The starting design was a 77-residue minibinder, modelled with its fourth strand paired alongside a strand of its target, an E3 ubiquitin-protein ligase from Clupeocephala.

Target sequence: MGASQSKDKMHCTRYLNGKGPPPLADTVAADIQGPNSHKKKSLIKQGSQPDGGKLEWEIERRSLPGYPDDDTIKIIFHFEDGIQSDRHPHPGHSFRGSDTAVYLPQNSSGTKTLRLLEQAFQHKLLFTVAADGNGEYIVTPADIPLKTCDSGGPASLGYPDPNYLKTVRKSLAVKGIE

Starting binder: MRRLFRRLARRLRRRSLYFRNPNIRVYLRRRRRDGRTSYALEVYRRGAGGSSARRIIFLRARDAVREFIALRRAARQ

This is the structural model for those sequences.
Amino acid sequence: MGASQSKDKMHCTRYLNGKGPPPLADTVAADIQGPNSHKKKSLIKQGSQPDGGKLEWEIERRSLPGYPDDDTIKIIFHFEDGIQSDRHPHPGHSFRGSDTAVYLPQNSSGTKTLRLLEQAFQHKLLFTVAADGNGEYIVTPADIPLKTCDSGGPASLGYPDPNYLKTVRKSLAVKGIE
Amino acid sequence: MRRLFRRLARRLRRRSLYFRNPNIRVYLRRRRRDGRTSYALEVYRRGAGGSSARRIIFLRARDAVREFIALRRAARQ
């Protein structure tokens, strides 16, 4: 149950002209006073992720293995084809974009991880441009681990994986994202 | 298209963009966090199977405004 009824009503009114469901996440309060809003954030180095991507997420009404009581947050990271910059192996040459699905359980730990992944995305830390083995360059996940499968366990980058949420938040913390 | 795009991009610097019809509501806002700017597009739909909502974060204003225009055009058909 949320903190107060009036807070929930004001949130809906701010985003809607009064007719739709409430937003999936309370992002306004988090954006104003995030747990890492103090001086520590000035130390985060920008990664080599391409400039143009987008991050989209929505809730799926189904459970991941290992989280039978939780719905699923499905995130899609989209990058278009582009031209490599000085932060990439071959500036001026092309790279192929990608669509990557990433899965989190909809619970307190998964929701916190989503907010941290949004921050990592903004700092261009989640993806990079690398060779695919055929002489082509593509957008590929960087060093922060992502669950790109909803099943098949750790070997498949999927679930169940009881240590994943702790592991990924530790990786993010090393980058200064907390 | 270019004239509408430029007008909406300018407006987005100061305020949120939005449109709605009975089946869809779309909000686009500019966000600043830790010295970095991003653009959040929130889409709320009503359908036969109930209501749905999704959120899209873009790092470039042009991509966000382009998607906003595309959704608006689709909603007017």

All structures and mutational effects were computed, not measured by experiment.

Binder R55 and I57 made backbone hydrogen bonds with target W57 and L55, while binder R54 and R55 formed salt bridges with target E56 and E118. Binder I57 and L59 lay against F121 on a target helix, and binder R33, R36 and S38 reached its neighbours Q119, H123 and Q122. Each mutant was compared with the baseline, the best design up to that point.

## Mutant 1: R54Q

The model predicted impaired binding for R54Q. The binder's arginine had rested against target E56 in a salt bridge, which neutral glutamine cannot form. Losing that charge was a plausible cause, though the mutant could not be placed reliably on the target. The starting design remained the baseline.

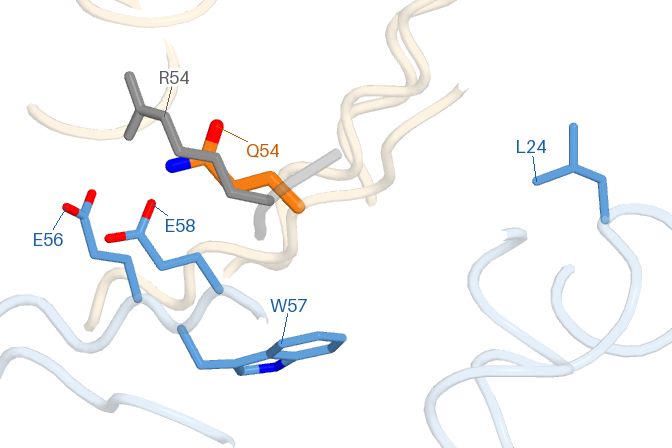
R54Q, with the old side chain in gray, the new one in orange and target L24, E56, W57 and E58 in blue. These views use one predicted model apiece and draw its polar contacts as dashes; a bond that most other predictions lack is treated as absent in the text.

## Mutant 2: A53P

With A53P, predicted binding came out far weaker than for the baseline. The alanine, on the fourth strand, had only grazed target E58, and the mutant gave no trustworthy binding geometry. Proline lacks an amide hydrogen and restricts the backbone, so it may have distorted the pairing strand. It was discarded.

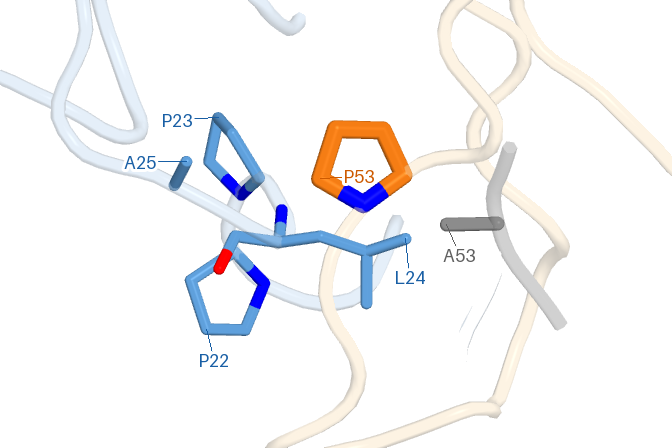
A53P laid onto the earlier design's pose, with target P22, P23, L24 and A25.

## Mutant 3: R36V

Set against the baseline, R36V was predicted to bind better. On the third strand, arginine had hydrogen-bonded to target Q46 and H123. Valine instead leaned on target Q122, and the binder shifted, bringing its A53 against target Y15. Valine's preference for strands may have outweighed the lost hydrogen bonds. R36V was carried forward.

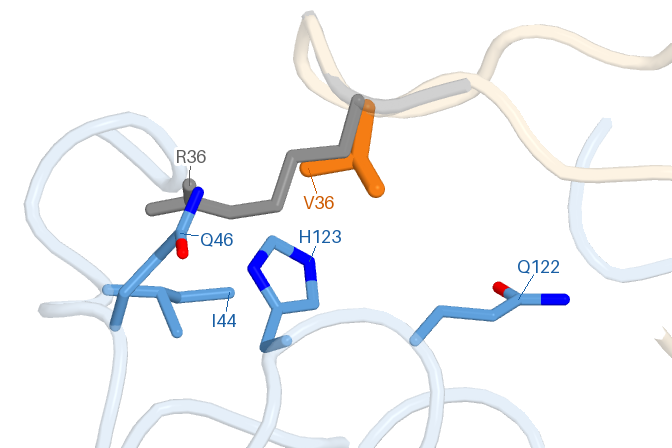
R36V with target I44, Q46, Q122 and H123.

## Mutant 4: I56A

For I56A, the model returned greatly improved binding. Both residues sat against target K54 and E56, but the binder repositioned. Its R33 and S51 gained contact with target Q119 and C12, while its R55 lost the salt bridge to target E118 and its R54 approached the like-charged target K54. A smaller side chain perhaps let the paired strands settle better, although the contacts did not account for so large a gain. I56A joined the baseline.

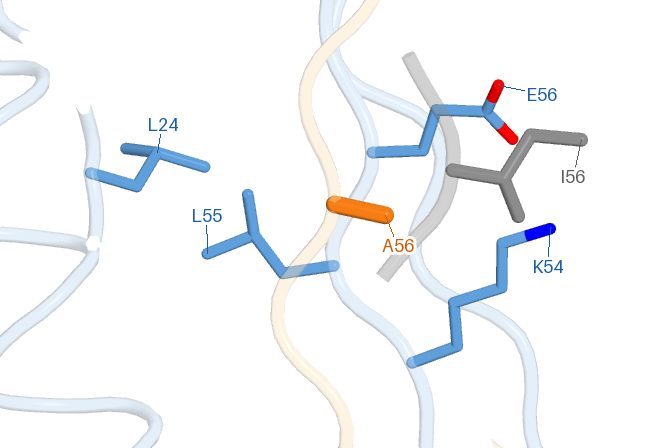
I56A with target L24, K54, L55 and E56.

## Mutant 5: Y27I

With Y27I, computed binding was about equal to the baseline's. This second-strand tyrosine had touched target L16 at the start but by now had no stable partner, and isoleucine only brushed target L24. Tyrosine was retained.

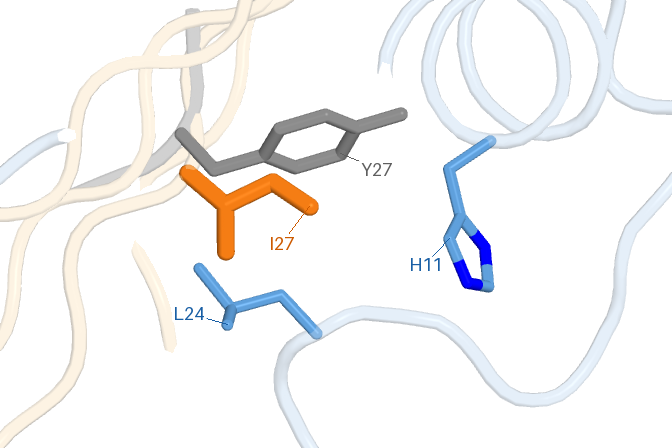
Y27I with target H11 and L24.

## Mutant 6: E42I

E42I and the baseline were predicted to be equivalent. This third-strand position traded a glancing contact with target L24 for one with L16. Elsewhere, binder V36 reached target H123, binder S51 left target C12, and binder E67 neared the similarly acidic target E56. The mutation was not kept.

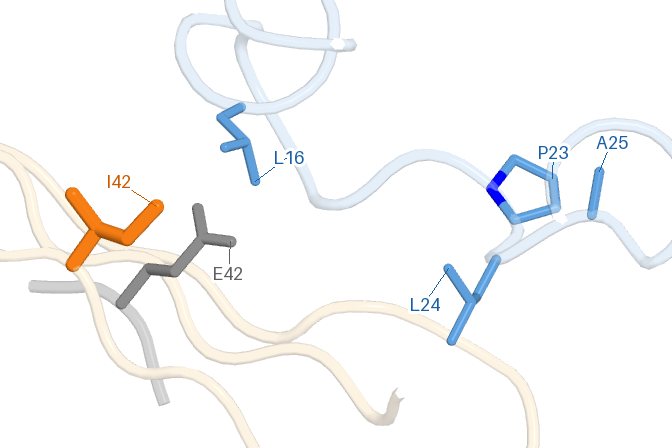
E42I with target L16, P23, L24 and A25.

## Mutant 7: Y44W

The model indicated essentially unaltered binding for Y44W. The third-strand tyrosine had nestled against target H11, C12 and Y15, whereas tryptophan found no lasting contact. Giving up that patch cost little, suggesting that it contributed little. The baseline stood.

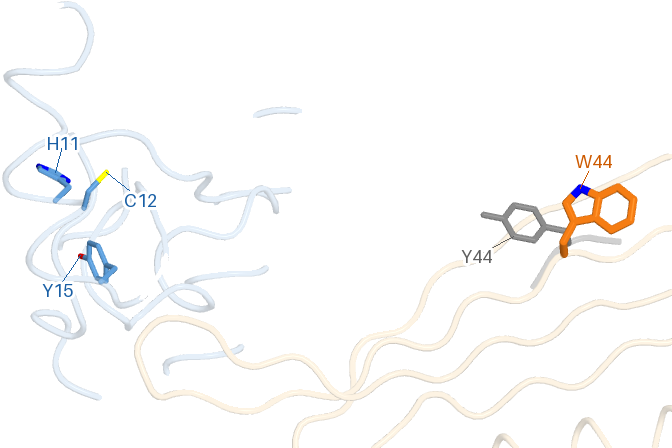
Y44W with target H11, C12 and Y15.

## Mutant 8: R46T

With R46T, modelled binding came out level with the baseline. Neither side chain engaged the target consistently from this third-strand site. Binder R33 and S51 slipped off target Q119 and C12 with no evident penalty. Arginine stayed.

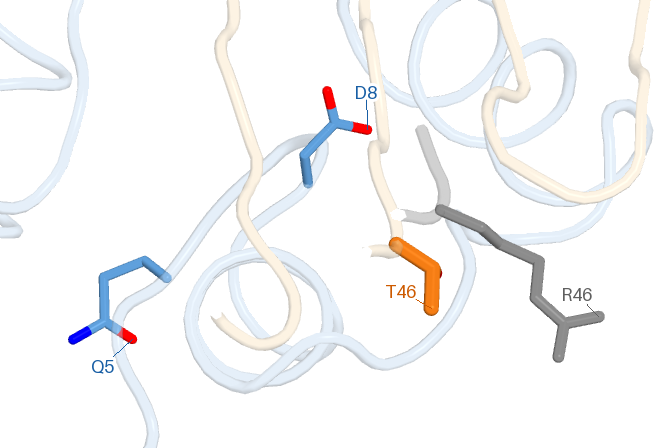
R46T with target Q5 and D8.

## Mutant 9: A53Y

Compared with the baseline, A53Y was predicted to bind better. Alanine had skimmed target C12, while tyrosine lay against target W57, an aromatic partner for its ring. As the binder moved, its R55 recovered the salt bridge with target E118 and its L59 traded target Q122 for D51, while contacts with target H11 and C12 were lost. The new packing and restored bridge probably helped, and tyrosine, unlike proline, suits a strand. A53Y was carried forward.

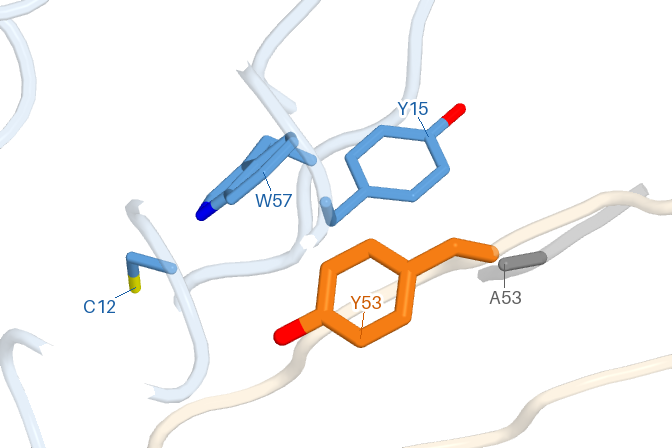
A53Y with target C12, Y15 and W57.

## Mutant 10: R33F

The prediction for R33F was little change in binding. On the second strand, phenylalanine kept arginine's contact with target Q119 and added target Q5, while binder L59 regained target Q122. A positive charge seemed unnecessary here, but the ring offered no advantage and was not adopted.

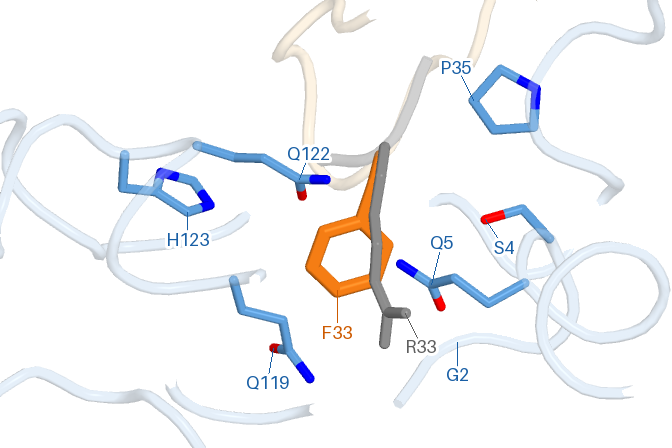
R33F with target residues including Q5, Q119, Q122 and H123.

## Mutant 11: Y44W

With Y44W, now in the A53Y background, predicted binding again matched the baseline. The binder's Y44 no longer had a regular partner, whereas tryptophan met target Y15, G20, P21 and P22. Binder S16 and R25 also gained hydrogen bonds to target D31 and the backbone of target P22. These added contacts brought no clear benefit, and the mutation was set aside.

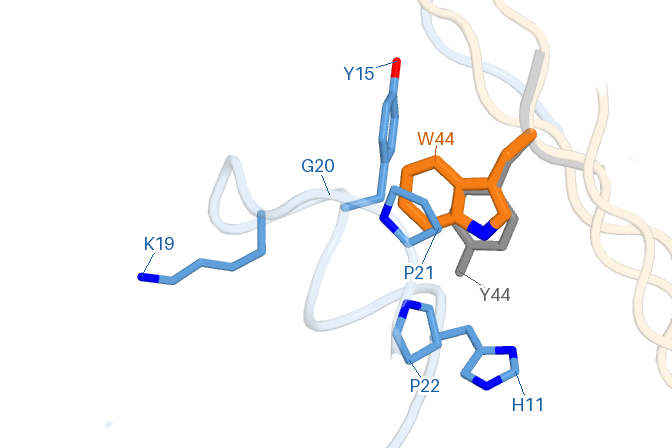
Y44W with target residues including Y15, G20, P21 and P22.

## Mutant 12: G47S

Against the baseline, G47S was computed to be equivalent. Neither residue in this binder loop held on to the target, and glycine's extra flexibility appeared dispensable. The baseline was unchanged.

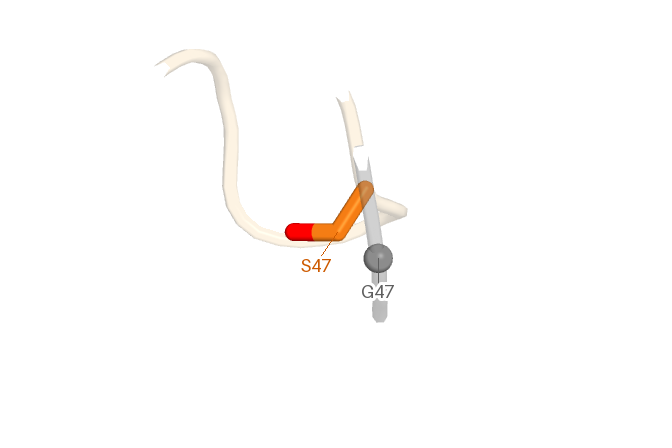
G47S, with no target residue close enough to be drawn.

## Mutant 13: Y27I

Modelling Y27I on the newer baseline gave essentially unaltered binding. This time neither tyrosine nor isoleucine made persistent contact with the target, which probably explained the indifference. Tyrosine again stayed.

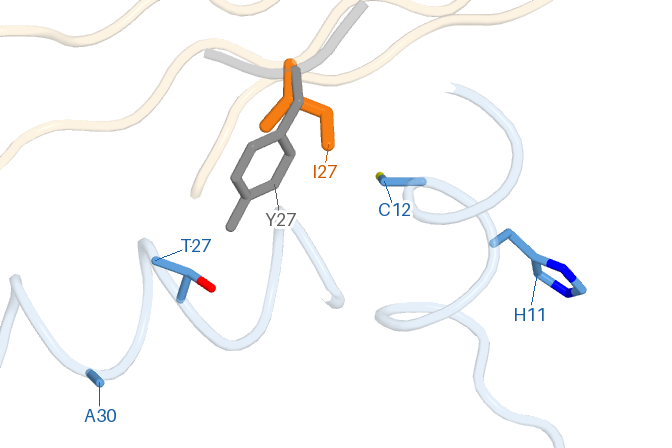
Y27I with target H11, C12, T27 and A30.

## Mutant 14: R20E

With R20E, expected binding was about the same as for the baseline. The mutation reversed a charge on the binder's first strand, but neither residue had a settled partner on the target. It was not carried forward.

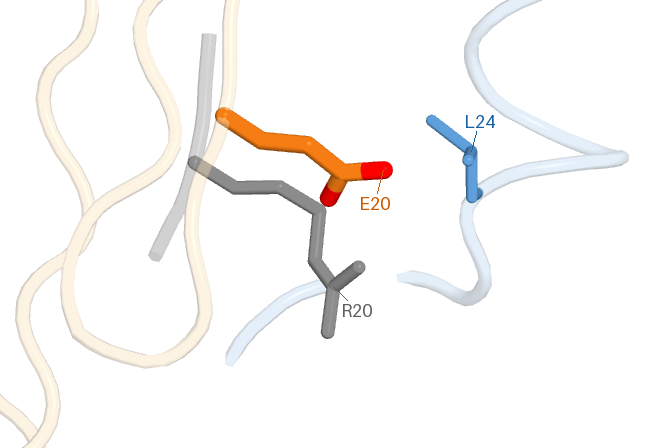
R20E with target L24.

## Mutant 15: L59D

L59D was predicted to be on a par with the baseline. In the loop after the pairing strand, leucine had contacted target D51, F121 and K124 and made a backbone hydrogen bond with target G53. Aspartate gave up F121 and that bond and sat near the like-charged D51, but gained a salt bridge with K124 and a hydrogen bond to the backbone of target G52. Gains and losses may have cancelled, and leucine was kept.

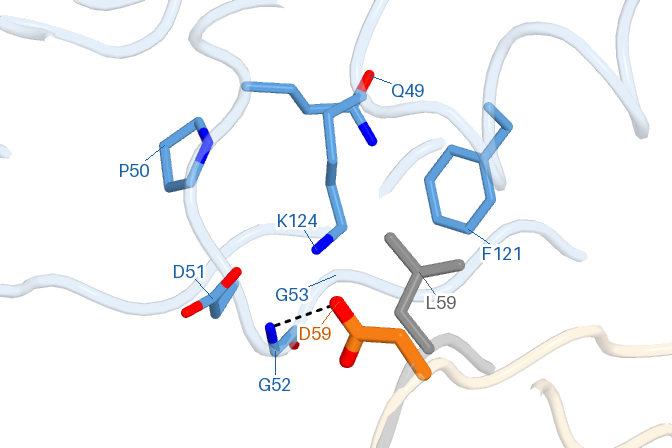
L59D with target residues including D51, G52, G53, F121 and K124.

## Mutant 16: R54K

For R54K, the model showed binding largely unaltered. The binder's new lysine preserved the salt bridge with target E56 and also touched target E58. Taken with R54Q, this suggested that positive charge mattered more than arginine's particular shape. Arginine remained.

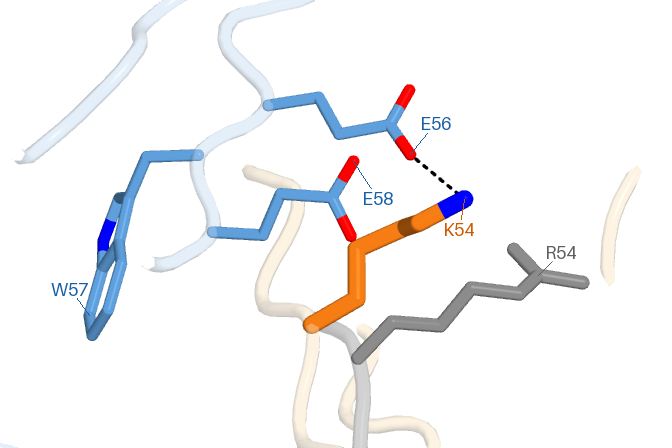
R54K with target E56, W57 and E58.

## Mutant 17: Y27L

With Y27L, computed binding came out close to the baseline. Leucine reached target T27, where tyrosine had lacked a firm contact. As with isoleucine, the position seemed to matter little, and the mutation was dropped.

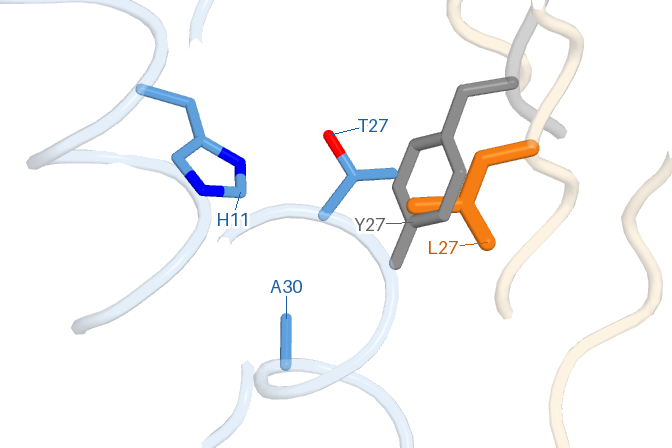
Y27L with target H11, T27 and A30.

## What the target wanted

The best design combined R36V, I56A and A53Y. It had a confidently modelled interface and was predicted to bind far better than the start.

Final binder: MRRLFRRLARRLRRRSLYFRNPNIRVYLRRRRRDGVTSYALEVYRRGAGGSSYRRAIFLRARDAVREFIALRRAARQ

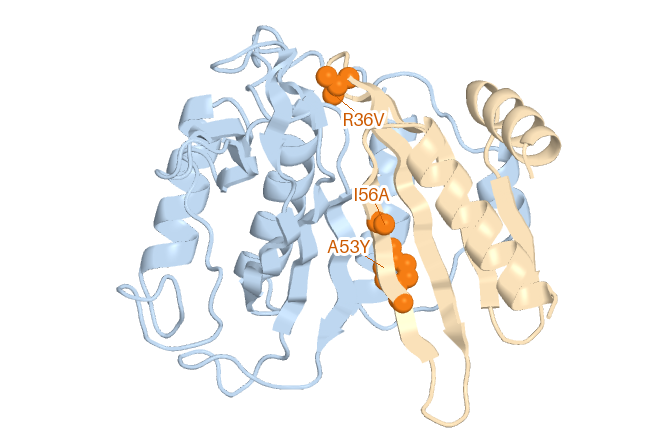
The final complex, with the target in pale blue, the binder in pale orange and the mutated side chains V36, Y53 and A56 as orange spheres.

The predictions favored an interface built on binder positions 53 to 59, with backbone hydrogen bonds to target G53, L55 and W57. They preferred an aromatic side chain at 53 against target W57, a positive one at 54 for target E56, and a small one at 56 beside target K54 and E56. On the target helix, they favored a compact valine at binder position 36 against Q122 and H123.

Binder R55, I57 and S38 also met that helix, through a salt bridge to E118, hydrophobic contact with F121 and a hydrogen bond to Q122, though none was varied. Binder position 59 accepted either leucine against target F121 or aspartate paired with target K124.

The changes to avoid, by these predictions, were proline at 53, loss of the positive charge at 54 and a return to bulky isoleucine at 56. The substitutions tried at binder positions 20, 27, 33, 42, 44, 46 and 47 made little predicted difference, even when they added contacts.